Target: CheW-like domain-containing protein, from Verrucomicrobiota: MSRTHPHRPLPADLRAEWAADIARPPEIAAGREGRQRLLVARVGGDWLGFPPALVSATLPAGAVRRIPHRVSGTIEGLFNADGRIVACVNLERLLKTSPAGSEDGAAARMLILQWRHTQAAVRVRSALGLEEIDLSALQKLRDDASAPLAGVSRGVVMHASRPVVCLDGERLVASLQEAIE

Starting binder: GEYVPFNLEAYERVAEFFRRKGLDEPREREAVRRRFEELKRRGGLTREEFAEEFVDLADAILLRRMEERRRRQ

Predicted complex (target, then binder):
Amino acid sequence: MSRTHPHRPLPADLRAEWAADIARPPEIAAGREGRQRLLVARVGGDWLGFPPALVSATLPAGAVRRIPHRVSGTIEGLFNADGRIVACVNLERLLKTSPAGSEDGAAARMLILQWRHTQAAVRVRSALGLEEIDLSALQKLRDDASAPLAGVSRGVVMHASRPVVCLDGERLVASLQEAIE
Amino acid sequence: GEYVPFNLEAYERVAEFFRRKGLDEPREREAVRRRFEELKRRGGLTREEFAEEFVDLADAILLRRMEERRRRQ
Repeated sequence: MSRTHPHRPLPADLRAEWAADIARPPEIAAGREGRQRLLVARVGGDWLGFPPALVSATLPAGAVRRIPHRVSGTIEGLFNADGRIVACVNLERLLKTSPAGSEDGAAARMLILQWRHTQAAVRVRSALGLEEIDLSALQKLRDDASAPLAGVSRGVVMHASRPVVCLDGERLVASLQEAIE
Repeated sequence: GEYVPFNLEAYERVAEFFRRKGLDEPREREAVRRRFEELKRRGGLTREEFAEEFVDLADAILLRRMEERRRRQ
């Protein structure tokens, strides 16, 4: 028997160990009630926290083809998301977010949102990524806040010195679905 | 078994696994991203099936590194 083949990269026991590690379900914050990871992104002049389960991808912002005869400005048009055509929803208009400041740049990213068999694209000006948000600190939005935004919101929390409006996934999806249909 | 939701969190967990194992050279990070997108298009994977796909990828990466080292000697 020759000395062992130098090219058995993962022995069976190590393969099993790595597979078990990758297969382990994510730990829901069972020991830390009120904490949740949200994707935090800038939409207009507001920081919004998206449920991560709703976000299937981030892509560079790109061309959106206008749909003829749309009366409302809530649908920007159609976006090609890596070969799949999806509606691009103008979230700033749908949710009537605060206006972007002069120092906010143009939208740099598309978030691809997915629920059931539906996808939509939304422009964001920047994204902080997944942040751990302490939802036990939720407060009501101010009385002068946008009613559409409040309607899809769980509340606002201060996170890293920023007010982050934490979105309710089911209500956001309902609003998006109405805008697309 | 339980099916994998192909979302951003699932991607980041597996990418972090590869980073922790030192399998994160730029082309290897791209291979992880590409495999995730391929599996996402296919869908319908349990956590165990998903894990096997990525362990297979890790094997392939390590084998390629070994072959490249031999070729350069």

Both the complexes and the binding outcomes described here are computed by modelling target and binder together; none of it has been measured.

### Round 1: F17A

Problem: Position 17 lies in the binder's first helix. Say what F17A does to the interaction with the target.

Solution: It tightens the interaction, by prediction, and the mutation is carried forward. F17 rests against the target's W18, D21 and I22, while A17 keeps only light contact with W18 and I22. Other binder residues make up ground: N7 gains an H-bond to the backbone of the target's A53, L8 reaches P52, and E9 reaches P26. A likely reading is that the small alanine lets the rest of the helix meet the target more fully, at the cost of the aromatic contact.

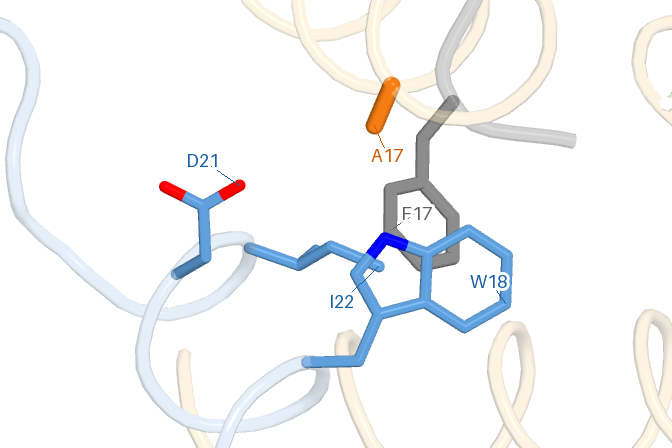
Close-up of F17A, with the old side chain in gray, the new one in orange and the target's W18, D21 and I22 in blue. Only one of the repeated predictions is pictured each time, with dashes for its possible hydrogen bonds; some don't hold up in repeat predictions, and the text doesn't count them.

### Round 2: M66L

Problem: Position 66 is in the binder's third helix. Hypothetically, would M66L make this binder worse at binding the target or better?

Solution: Much worse, according to the model, so M66 stays. M66 lies against the target's P9. With L66 the modelling settles on no reliable placement, so there are no new contacts to compare. Both side chains are hydrophobic, so loss of greasy character cannot be the reason, and the contacts leave the size of the drop unexplained.

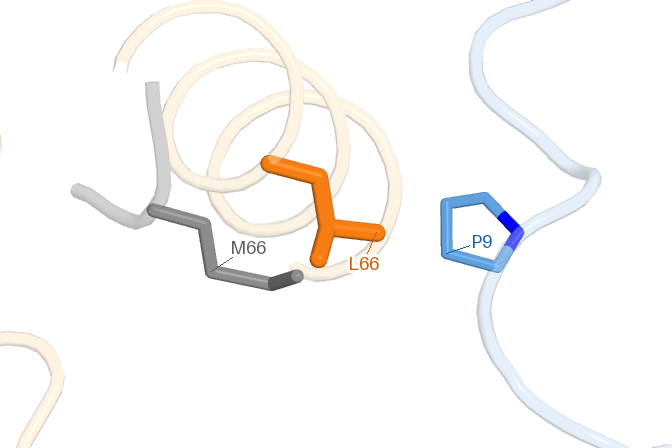
Close-up of M66L, with the target's P9.

### Round 3: E9Q

Problem: Position 9 is in helix 1 of the binder. Is it true that E9Q would leave binding to the target unaffected?

Solution: No, binding is predicted to rise, and Q9 joins the best design so far. The contacts at this position hardly change: E9 and Q9 both touch the target's P26, P52 and A53. Elsewhere, the binder's L63 picks up contact with P9. Since none of the three neighbors is charged, the negative charge of glutamate probably earns little here, and neutral glutamine may sit more comfortably.

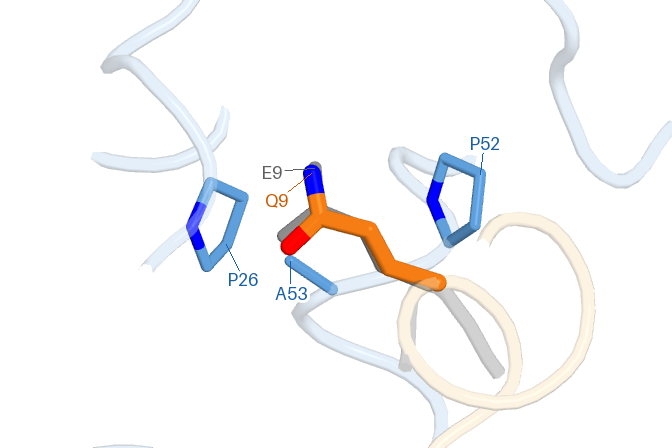
Close-up of E9Q, with the target's P26, P52 and A53.

### Round 4: E12M

Problem: Position 12 is one turn further along helix 1. Does E12M improve complementarity at the interface with the target?

Solution: No, predicted binding is about unchanged, and the best design so far keeps E12. The glutamate forms a salt bridge with the target's R37. Methionine gives that up, still lies along R37, and adds contact with P52 and L130. One kind of attraction seems to be traded for another: charge pairing goes, hydrophobic contact arrives, and the two roughly cancel.

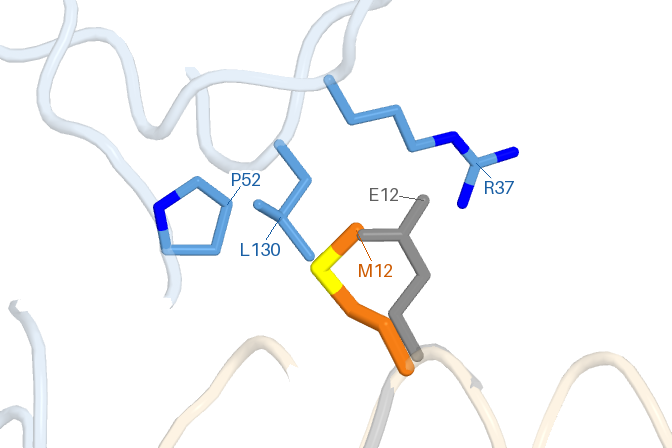
Close-up of E12M, with the target's R37, P52 and L130.

### Round 5: D59E

Problem: Position 59 is in helix 3. Where does the D59E variant land relative to the best design so far?

Solution: Above it, in the predicted ranking, so E59 is kept. D59 forms salt bridges with the target's R8 and R15, an H-bond to the backbone of L10, and contacts with P9 and L10. E59 holds both salt bridges and the L10 contact but loses the H-bond and the touch on P9. The acid's charge, well suited to two arginines, is preserved. Why the longer acid does better is not evident, as the listed contacts shrink.

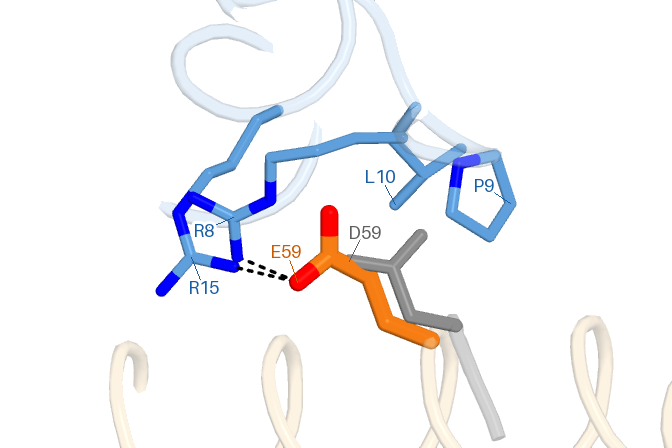
Close-up of D59E, with the target's R8, P9, L10 and R15.

### Round 6: E16D

Problem: Position 16 belongs to helix 1. Say what E16D does to the interaction with the target.

Solution: It strengthens the interaction, as modelled, and D16 is carried forward. E16 has no lasting contact with the target, whereas D16 forms a salt bridge with R37. The binder's L8 also gains contact with the target's V55. Both side chains carry the same negative charge, so the benefit probably comes from the shorter acid being better placed to pair with the arginine.

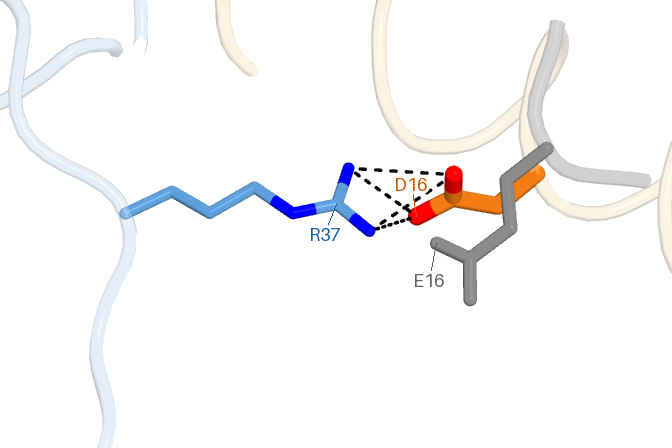
Close-up of E16D, with the target's R37.

### Round 7: E59L

Problem: The mutation returns to position 59, now a glutamate. Hypothetically, would E59L make this binder worse at binding the target or better?

Solution: Far worse, the prediction says, and E59 remains. E59 touches the target's L10 and forms a salt bridge with R15. L59 keeps the contact with L10 but cannot form the salt bridge. The likely lesson is that hydrophobic contact alone does not replace a negative charge facing an arginine.

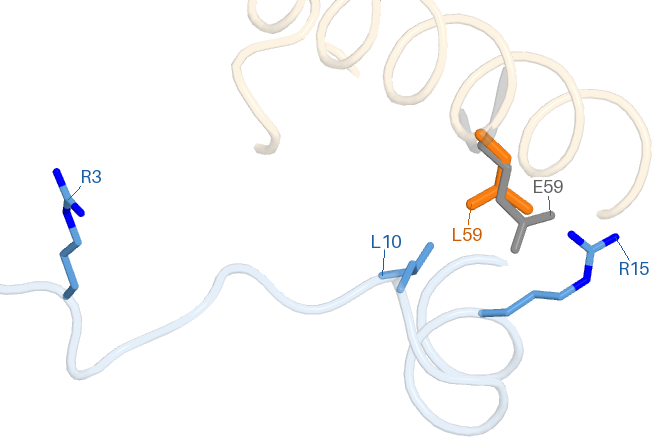
Close-up of E59L, with the target's R3, L10 and R15.

### Round 8: F6H

Problem: Position 6 is in the loop ahead of helix 1. Is it true that F6H would leave binding to the target unaffected?

Solution: No, binding is expected to drop sharply, so F6 stays. Yet the contacts look alike: F6 and H6 each come only faintly near the target's S56. The interface therefore does not explain the loss. Histidine is more polar than phenylalanine, and F6 may matter to the binder's own structure, but that is a guess.

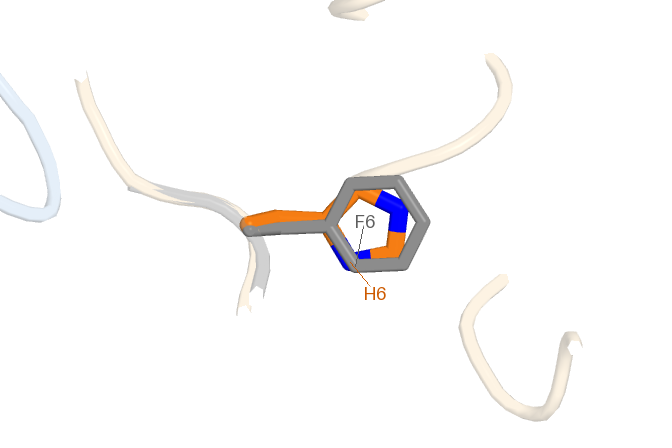
Close-up of F6H; no target residue is close enough to be drawn.

### Round 9: F6Q

Problem: The same loop position is tried with an uncharged polar side chain. Does F6Q improve complementarity at the interface with the target?

Solution: No, binding is predicted to worsen greatly, and the best design so far is unchanged. F6 has only its slight approach to the target's S56, and the model finds no dependable placement for the Q6 variant. Contacts again cannot account for the result. Glutamine, like histidine, lacks phenylalanine's greasy character, which may be what this position needs.

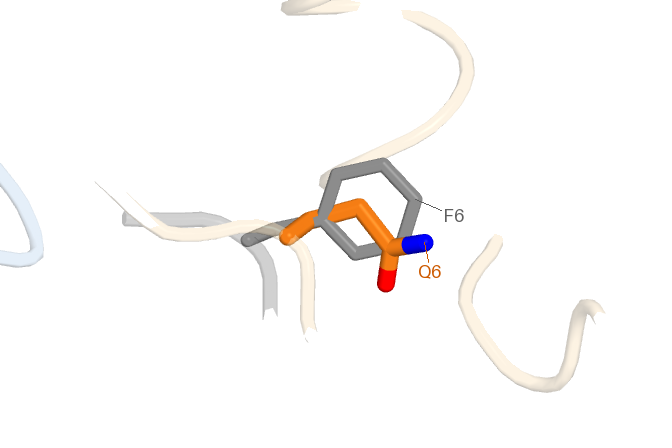
Close-up of F6Q, with the variant laid onto the earlier design's pose; no target residue is close enough to be drawn.

### Round 10: L63E

Problem: Position 63 is in helix 3. Where does the L63E variant land relative to the best design so far?

Solution: About on par, as predicted, so L63 is retained. L63 grazes the target's P9, and E63 makes somewhat fuller contact with the same proline. P9 offers no charge for the glutamate to pair with, which may be why the extra contact brings no visible gain.

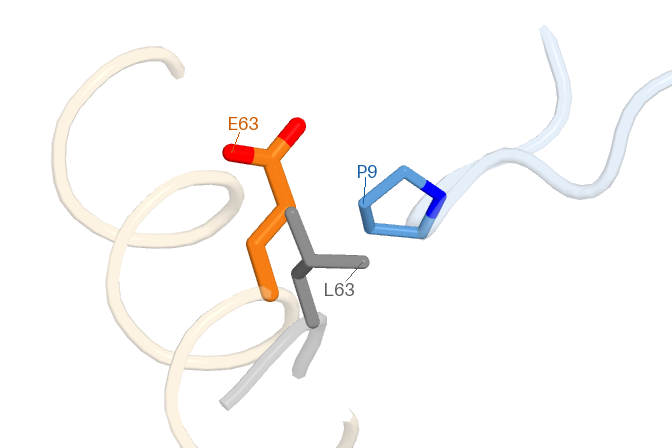
Close-up of L63E, with the target's P9.

### Round 11: R47K

Problem: Position 47 is in helix 3, and the mutation keeps its positive charge. Say what R47K does to the interaction with the target.

Solution: It loosens the interaction badly in the model's ranking, and R47 stays. R47 lies against the target's A23 and P25, but K47 has no stable contact. The binder's A51 also loses A23, and its R20 comes near the target's R24, where like charges repel. E59 gains contact with R15, without rescuing the variant. Because charge is conserved, the larger head group of arginine is probably what matters.

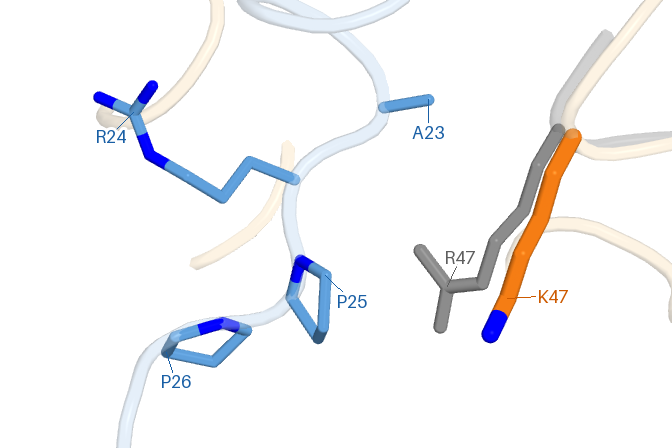
Close-up of R47K, with the target's A23, R24, P25 and P26.

### Round 12: D56E

Problem: Position 56 is an acid in helix 3, and the mutation lengthens it. Hypothetically, would D56E make this binder worse at binding the target or better?

Solution: Worse, by prediction, so D56 is kept. D56 forms a salt bridge with the target's R15, while E56 has only a faint contact with it. The binder's E59 touches R15 in addition, but this does not make up the difference. The charge is the same, so the length of the acid appears to matter here.

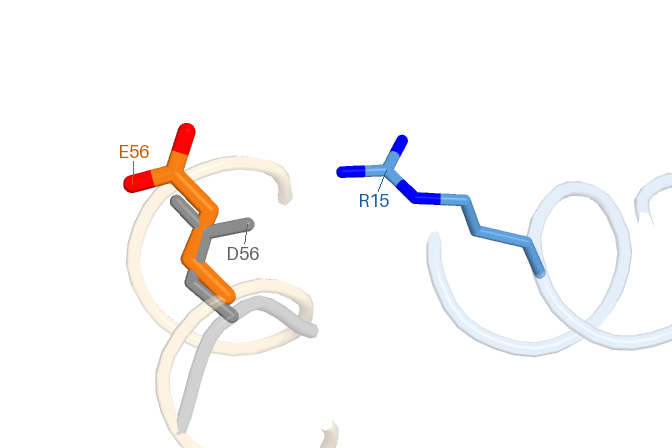
Close-up of D56E, with the target's R15.

### Round 13: A51H

Problem: Position 51 is in the middle of helix 3. Is it true that A51H would leave binding to the target unaffected?

Solution: No, binding is predicted to fall steeply, and A51 remains. Both A51 and H51 touch the target's A19, I22 and A23. The changes are around them: Q9 loses P26, R13 loses its H-bond to the backbone of R24, and R47 loses A23. A17 gains I22, and R20 gains an H-bond to the backbone of D21 but nears the like-charged R24. The bulk of histidine probably disturbs a closely fitted region.

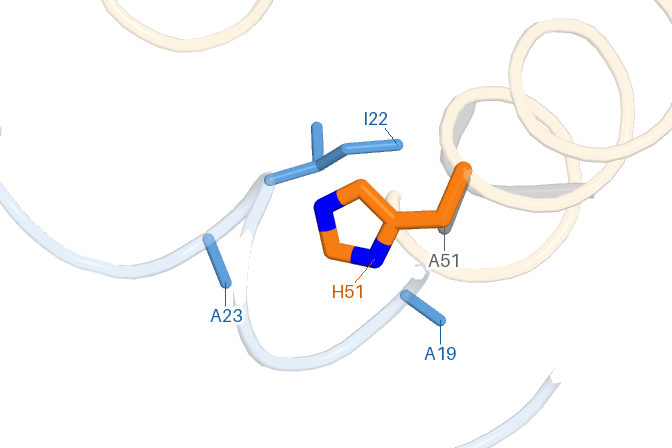
Close-up of A51H, with the target's A19, I22 and A23.

### Round 14: R13S

Problem: Position 13 is in helix 1. Does R13S improve complementarity at the interface with the target?

Solution: Yes, predicted binding improves, and S13 enters the best design so far. R13 makes an H-bond to the backbone of the target's R24 and touches P26; S13 keeps only P26. Meanwhile the binder's F54 gains I22 and L62 gains W18. Removing a positive charge close to the target's own arginine may help offset the lost H-bond.

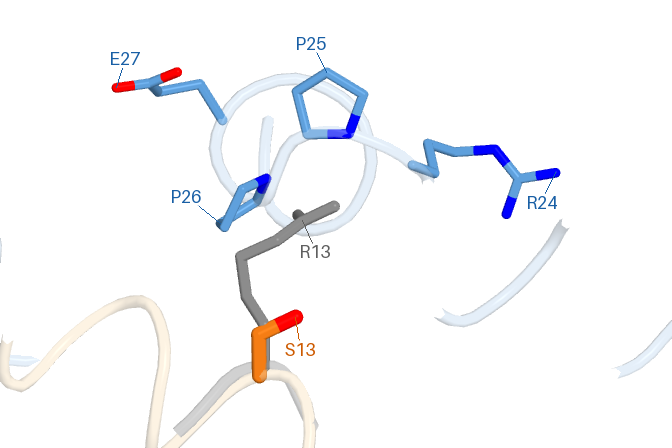
Close-up of R13S, with the target's R24, P25, P26 and E27.

### Round 15: E12M

Problem: The mutation from round 4 is tried again, now that positions 59, 16 and 13 have changed. Where does the E12M variant land relative to the best design so far?

Solution: Level with it, or nearly so, in the prediction, and E12 stays. E12 pairs with the target's R37 and touches L130. M12 loses the salt bridge, but lies against R37, P52 and L130. The same balance between charge pairing and hydrophobic contact seems to hold in the new background.

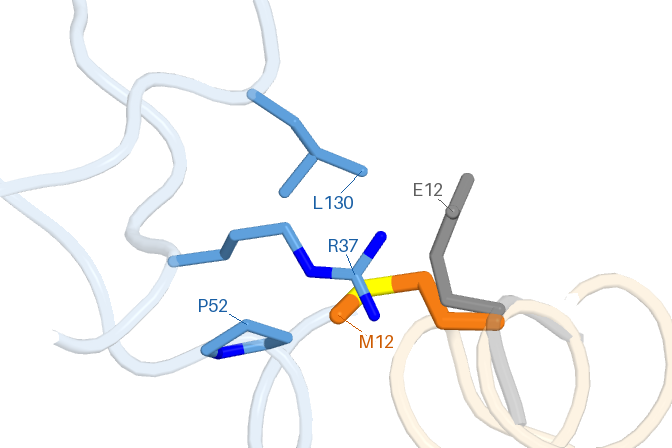
Close-up of E12M in the later design, with the target's R37, P52 and L130.

### Round 16: Q9Y

Problem: Position 9 is revisited, with a large aromatic side chain in place of glutamine. Say what Q9Y does to the interaction with the target.

Solution: It weakens the interaction severely, the model predicts, so Q9 is kept. Q9 touches the target's P26, P52 and A53, whereas the tyrosine variant has no placement the model can trust. Tyrosine is much bulkier than glutamine and may not fit, though without reliable contacts this stays open.

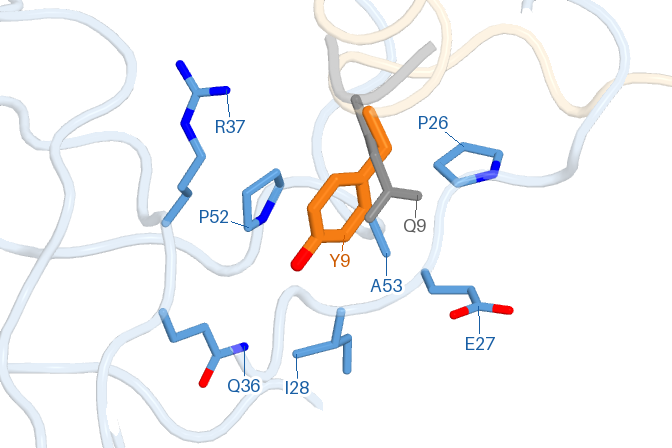
Close-up of Q9Y, with the target's P26, E27, I28, Q36, R37, P52 and A53.

### The overall best

The best design is the one reached in round 14, carrying F17A/E9Q/D59E/E16D/R13S. It is predicted to bind far better than the starting binder.

Final binder: GEYVPFNLQAYESVADAFRRKGLDEPREREAVRRRFEELKRRGGLTREEFAEEFVDLAEAILLRRMEERRRRQ

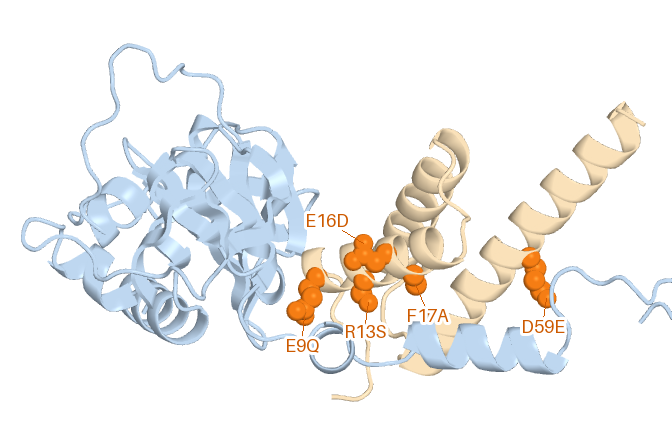
The whole final complex, with the target in pale blue, the binder in pale orange, and the side chains that differ from the start as orange spheres.

### What this target wants from a binder

The predictions favor negative charge opposite the target's arginines, with the length of the acid suited to each place. Facing R15, position 56 does better with aspartate than glutamate, while position 59 does better with glutamate than aspartate and suffers badly with leucine. Position 16 favors aspartate, which reaches R37. Position 12 is more forgiving: glutamate and methionine come out about equal in two backgrounds.

Around the target's A19, I22 and A23, the predictions favor a small side chain at position 51 and warn against histidine. Alanine also beats phenylalanine at position 17, beside W18 and I22. At position 47, next to A23 and P25, arginine is strongly preferred to lysine, so positive charge alone is not enough.

Near P26, P52 and A53, position 9 favors neutral, mid-sized glutamine over glutamate, and tyrosine is best avoided. Serine is preferred to arginine at position 13, near P26 and R24. At the P9 end, methionine is far better than leucine at position 66, for reasons the contacts do not show, while position 63 accepts leucine or glutamate. Phenylalanine should stay at position 6, where histidine and glutamine both do far worse despite little contact with the target.

Some apparent anchors were never varied: N7 and L8 near A53 and V55, E52 at R15, and V55 and A58 against W18. Their contacts suggest leaving them alone, but no round tests that.